Designing a nanobody against the Fe-S cluster assembly protein HesB

The target is HesB from Pseudonocardiaceae, possibly one domain of it: MLVLTPAAVAVVNTLTTAQGWSEDAGLRISAADAPEEGRLQVELAPEPAAQDQVLADSGARVFLDPSAASTLDDKVLDADIDEQGAAHFVLGAQTNDNHTP

The starting nanobody is: QVQLQESGGGLVQPGGSLRLSCAASGLTSSINAMGWFRQAPGKEREFVAMIYWFGGSTDYADSVKGRFTISRDNGKNTVYLQMDSLKPEDTAVYYCAAVDINYIPGPRPGAYDSWGQGTQVTVSS

This is the structural model for those sequences.
Amino acid sequence: MLVLTPAAVAVVNTLTTAQGWSEDAGLRISAADAPEEGRLQVELAPEPAAQDQVLADSGARVFLDPSAASTLDDKVLDADIDEQGAAHFVLGAQTNDNHTP
Amino acid sequence: QVQLQESGGGLVQPGGSLRLSCAASGLTSSINAMGWFRQAPGKEREFVAMIYWFGGSTDYADSVKGRFTISRDNGKNTVYLQMDSLKPEDTAVYYCAAVDINYIPGPRPGAYDSWGQGTQVTVSS
């Protein structure tokens, strides 16, 4: 299951609150362009899609489409906000070892 | 739009070293990560190395681990690829690539939004 750092929690909460949407809003991660290419898009969403996995951590909501949920299962989401106010999301491994002998 | 310009390619003997540079210009505030790919004649473009813009986390292809180091200038829009212990198998055109902040980078070329023109690296005795 994807894990959020405290920084990522804070960034998601900041972004969703700034939008002025309902408490259901969150960060959506999806394979919107081409699922077979494994490219993941990050965007704010007012609510999850019907098939999304929903994660909640300290008020931060993250929505993962089925492809993203599978890809991110062993990852950590980190984040920072730059001087222009843009959010940068970064993935790390919960471990570097994915069961290879 | 982000524009990328590689430099530093050339001819080097096996065991030698080269340092590639990639300068980014244009809308550089939108960069999430930068990386290097390479393409040998008749082969597909393959991942070499990547660095996240914030935090500086890196990743490398297994074939270059321990020999290549990706880095960036602090506060500048330039990344470097230090290539040590070069082998003939490293001969290729090396491309710089960048990922927009709306996307997460991956090991495939399709994950990258912007590309440089490439710089030739030839490792030959």

Numbering runs sequentially along each chain, not by an antibody scheme. The site lies largely on two target strands. The nanobody's CDR3 loop pairs its backbone with target L40 and V42, beside R39 and Q41, while CDR1 and CDR2 meet the strand carrying H88, F89 and V90. Every structure and every change in binding here is computed, and none is measured. Each trial alters the parent, meaning the best design so far.

Q: Trial 1 makes Y52R and Y103R. Binder Y52 rests on target V90, and binder Y103 on target R39 and Q41. What happens when both become arginine?

A: The variant is predicted to bind much worse, and it cannot be placed reliably on the target. A positive charge near target R39 may be unwelcome, but this trial cannot separate the two substitutions.

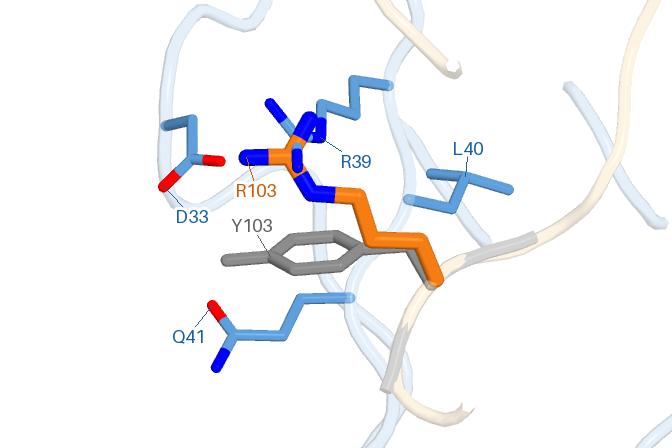
Y103R is overlaid on the parent's pose near target R39 and Q41, with the old side chain gray, the new one orange and target residues blue. Only one of the repeated predictions is pictured each time, with dashes for its possible hydrogen bonds; a bond that most other predictions lack is treated as absent in the text.

Q: Binder N102 shares a backbone hydrogen bond with target V42. What does N102F do in trial 2?

A: It is expected to reduce affinity, and the binding pose becomes uncertain. Although the bond uses only backbone atoms, asparagine may help the loop adopt the shape that pairing requires.

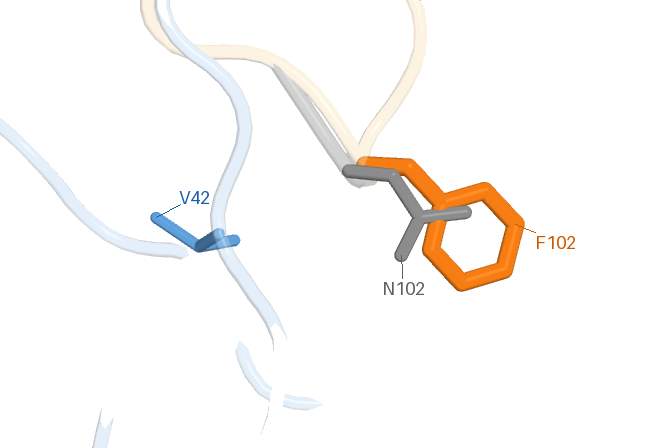
N102F is shown beside target V42.

Q: Trial 3 combines G106M and G110P in CDR3. G106 has no lasting contact, and G110 only grazes target E37 and R39. How does replacing these glycines affect binding?

A: The design is predicted to bind more tightly and becomes the parent. M106 lies against target L40 and L91, and P110 against E37. Elsewhere, binder N32 gains a hydrogen bond to target H88, while binder Y103 and P105 reach target A32 and V90, respectively. Methionine may bury hydrophobic surface and proline may stiffen the loop, though their shares are unknown.

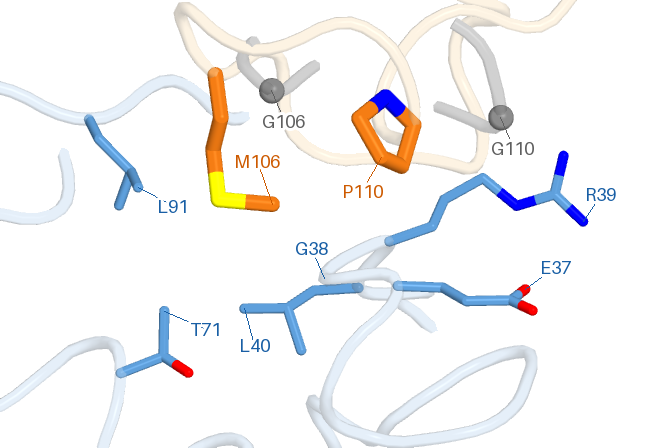
G106M and G110P appear with target E37, R39, L40 and L91.

Q: Binder F54 now touches target D80 and H88, while binder P107 has no steady partner. What follows from F54L and P107R in trial 4?

A: The pair is expected to enhance affinity, and both are kept. L54 contacts target D80, I81, D82 and H88. R107 meets target T100 and forms a backbone hydrogen bond with P101. A better fit for leucine, the added CDR3 contacts, or both could be responsible.

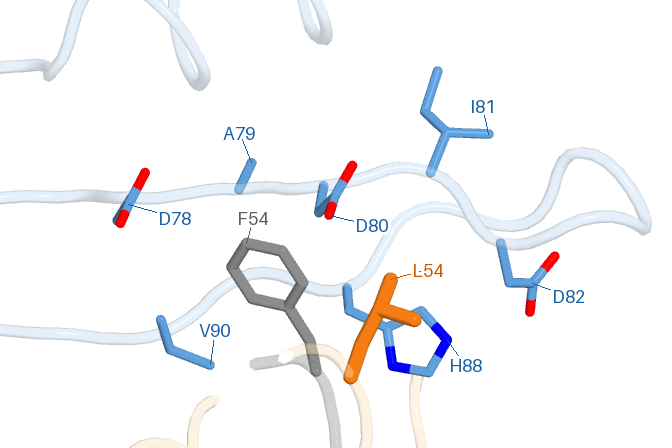
F54L is shown among target D80, I81, D82 and H88.

Q: Trial 5 brings I101K and D113Q. I101 sits against target A87 and H88, and D113 forms a salt bridge with target R39. How does this shift in charge play out?

A: Much weaker binding is predicted. K101 makes a salt bridge with target D82 and touches A86 and H88, but Q113 hardly reaches R39. The new ion pair apparently cannot repay the loss of the hydrophobic isoleucine, the old bridge, or both.

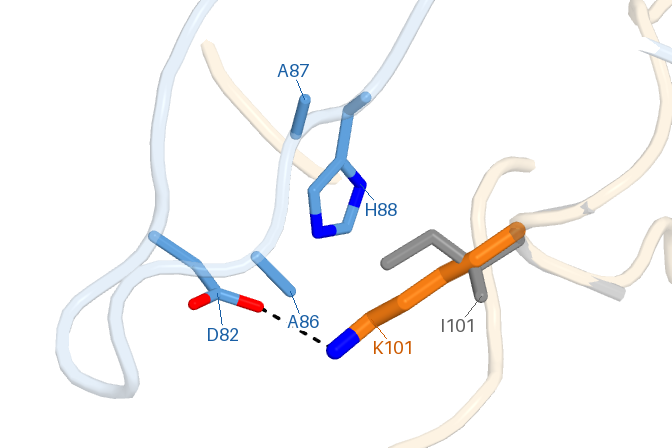
I101K appears beside target D82, A86, A87 and H88.

Q: Binder Y52 lies on target V90 and hydrogen-bonds to the backbone of L91. What does Y52R do alone, in trial 6?

A: This variant is predicted to bind better and is the new parent. R52 makes the same contacts, so they do not explain the gain, though its charge may suit this acidic target. In hindsight, Y103R is the likelier cause of the loss in trial 1.

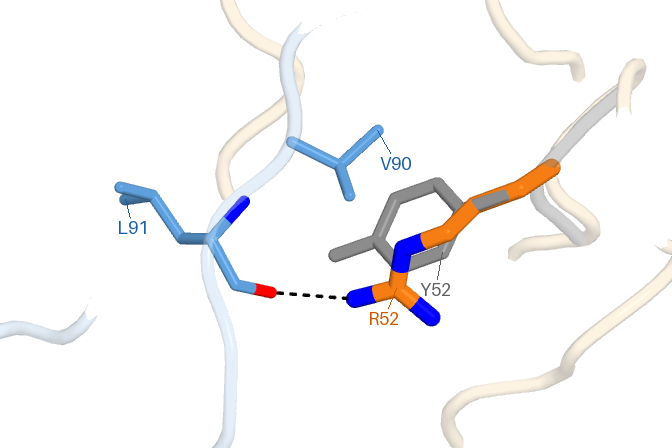
Y52R is shown with target V90 and L91.

Q: In CDR1, N32 hydrogen-bonds to target H88 and to the backbone of F89. What comes of N32V in trial 7?

A: The nanobody is predicted to bind more weakly. V32 still touches target H88, but its side chain cannot make either hydrogen bond, which probably accounts for the loss.

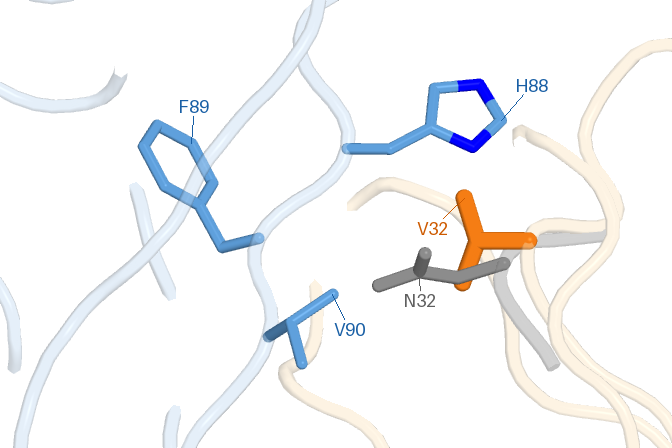
N32V appears next to target H88, F89 and V90.

Q: Trial 8 pairs I31Y with L54M. I31 only brushes target H88, while L54 sits against target D80, I81, D82 and H88. How do longer side chains fare?

A: Together they are expected to reduce affinity. The backbone of Y31 hydrogen-bonds to target H88, but binder N32 loses its own bond to that histidine, and M54 lacks the contact with target I81. Either loss could matter.

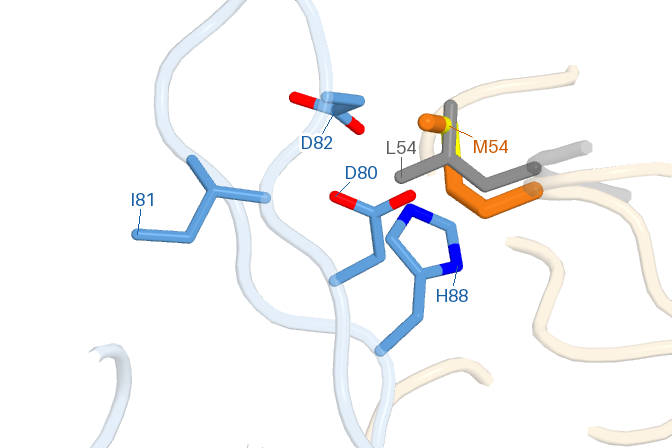
L54M is shown with target D80, I81, D82 and H88.

Q: Binder R108 makes glancing contact with target T71, and binder Y112 has no consistent partner. What do R108S and Y112R bring in trial 9?

A: The design is predicted to bind worse. S108 hydrogen-bonds to the backbone of target G38, and R112 finds no steady contact. Binder N32 and I104 gain packing against target H88 and V90, respectively, but binder P110 leaves target E37. The loop may rearrange at a cost, though the contacts give no clear explanation.

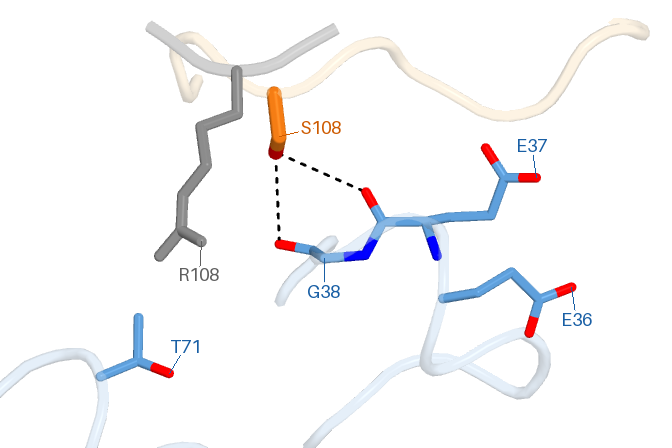
R108S appears with target E36, E37, G38 and T71.

Q: Trial 10 makes N102S and Y103D. N102 pairs with the backbone of target V42, and Y103 covers target A32, R39 and Q41. What happens with two smaller polar residues?

A: Predicted binding is far weaker, with no dependable pose. Aspartate might seem a natural partner for target R39, but it gives up the ring's broad surface. Serine may also unsettle the strand pairing.

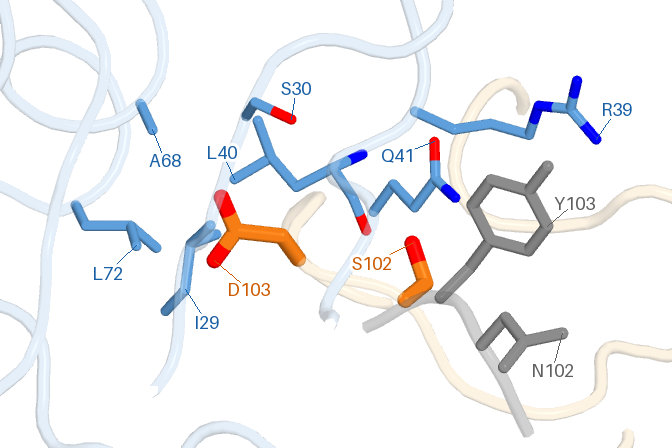
N102S and Y103D are overlaid on the parent's pose near target R39, L40 and Q41.

Q: Trial 11 joins L54F to Y103I. L54 contacts target D80 through D82 and H88, and Y103 contacts target A32, R39 and Q41. What if one position gains a ring and the other gives one up?

A: The pair is expected to reduce affinity sharply, and the modelled complex is too uncertain to read. Branched isoleucine may be a poor stand-in for flat tyrosine, although L54F may contribute.

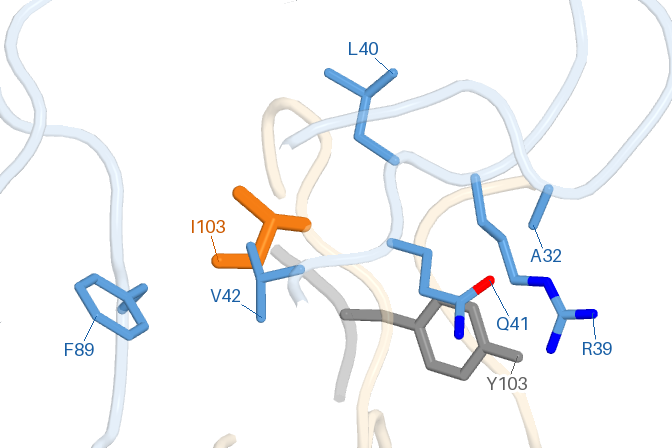
Y103I is superimposed on the parent's pose beside target A32, R39 and Q41.

Q: With binder Y103 still on target A32, R39 and Q41, and binder R108 skimming target T71, what do Y103F and R108Q do in trial 12?

A: This variant is predicted to bind much more weakly, again without a trustworthy pose. Phenylalanine lacks only tyrosine's hydroxyl, so that group may matter, but R108Q prevents a firm conclusion.

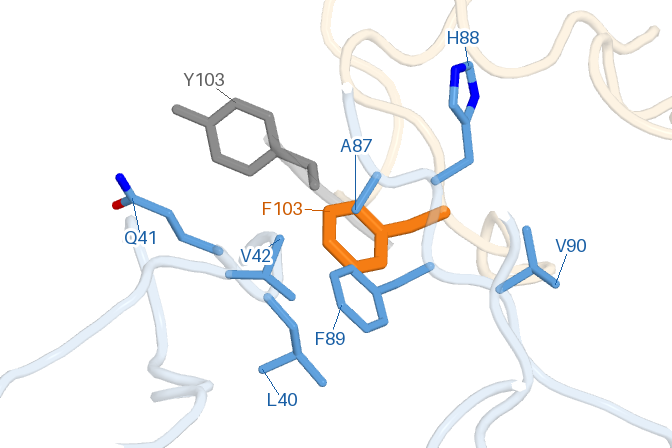
Y103F is laid onto the parent's pose, with target L40, Q41, V42 and H88 drawn.

Q: Trial 13 makes L54F alone, replacing the leucine that meets target D80, I81, D82 and H88. Which way does binding move?

A: The variant is predicted to bind worse. F54 touches the same residues, so contacts alone do not say why. Leucine may simply fit more comfortably, which suggests that F54L contributes to the gain in trial 4.

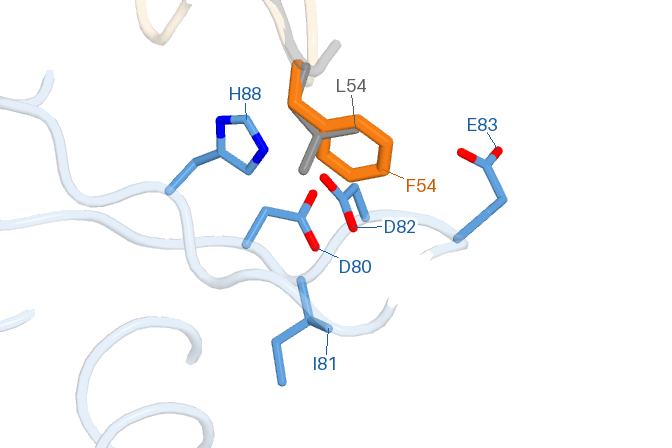
L54F is shown among target D80, I81, D82 and H88.

Q: Trial 14 combines G55L and D113E. G55 has no stable contact, and D113 holds the salt bridge to target R39. What is the net effect?

A: The substitutions are expected to enhance affinity, and both carry forward. L55 spreads over target D78, A79, D80 and V90, while E113 scarcely meets R39. The new packing plausibly outweighs the lost bridge, though neither substitution is tested alone.

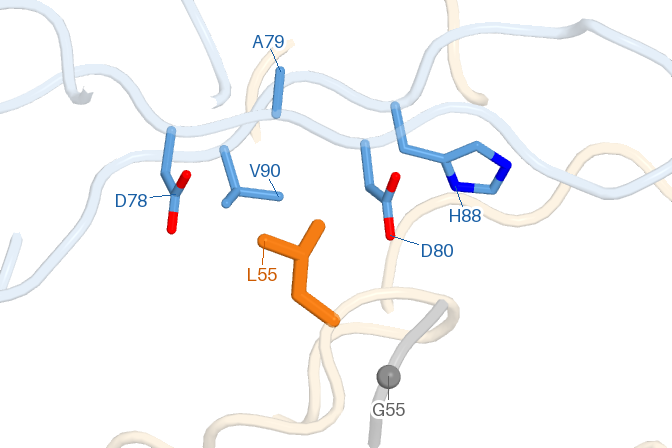
G55L appears with target D78, A79, D80 and V90.

Q: Trial 15 makes L55G and Y103R. L55 covers target D78 through D80 and V90, and Y103 covers target A32, R39 and Q41. How does this compare with the parent?

A: It is predicted to bind far worse. G55 loses the leucine's contacts. R103 still lies against target R39 and Q41, but puts its positive charge close to that of R39. Lost packing and repulsion probably outweigh a new hydrogen bond from the backbone of binder P110 to target R39.

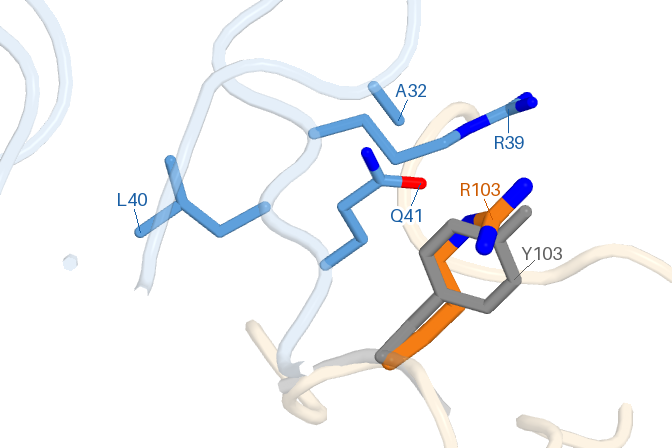
Y103R is shown beside target A32, R39 and Q41.

Q: Binder I31 lightly touches target H88, and binder P105 rests on target V90. What do I31R and P105K do in trial 16?

A: They are expected to reduce affinity greatly, and no reliable pose emerges. Losing proline may loosen CDR3, and lysine may sit poorly against hydrophobic target V90, but I31R could also be responsible.

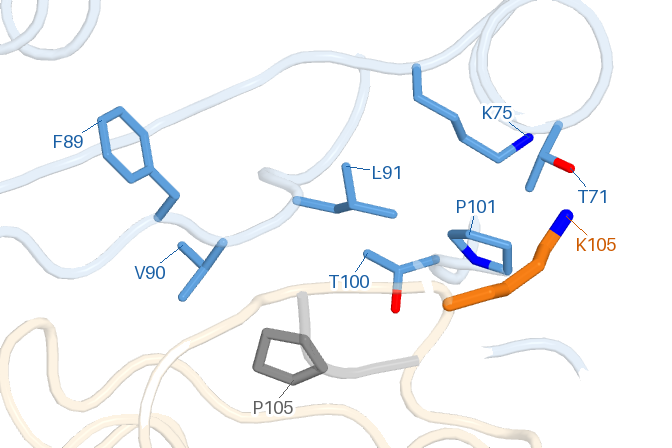
P105K is overlaid on the parent's pose near target F89, V90 and L91.

The best design is the one from trial 14, which is predicted to bind far more tightly than the start. It carries Y52R, F54L, G55L, G106M, P107R, G110P and D113E.

Its sequence is: QVQLQESGGGLVQPGGSLRLSCAASGLTSSINAMGWFRQAPGKEREFVAMIRWLLGSTDYADSVKGRFTISRDNGKNTVYLQMDSLKPEDTAVYYCAAVDINYIPMRRPPAYESWGQGTQVTVSS

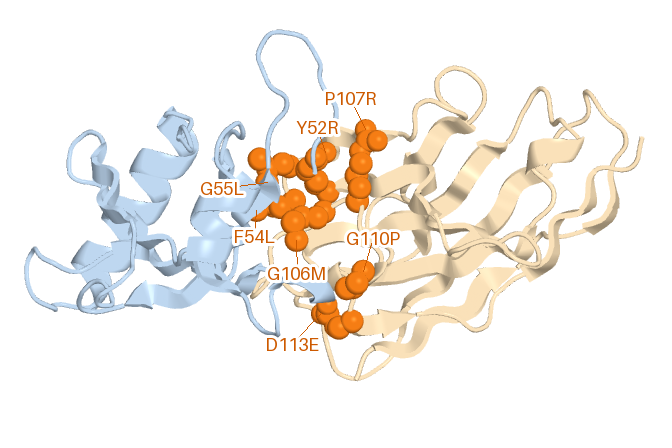
The whole final complex shows the target in pale blue and the binder in pale orange, with side chains that differ from the start as orange spheres.

The predictions favor a CDR3 that pairs with the target's strand, through the backbones of binder N102 and I104 against target V42 and L40. They favor tyrosine at 103, since every variant replacing it fares much worse, although each also carries a second substitution. Around it they favor nonpolar packing: binder I101 on target H88, I104 and M106 around target L40, and prolines at 105 and 110 against target V90 and E37.

In the other binder loops, they favor hydrogen-bonding asparagine at 32, arginine at 52 by target V90 and L91, and leucines at 54 and 55 along target D78 through D82. The salt bridge from binder position 113 appears dispensable, at least with E113 and L55 present. The predictions disfavor valine at 32, phenylalanine at 54 or 102, and the tested combinations that put positive charge at 101, 103 or 105.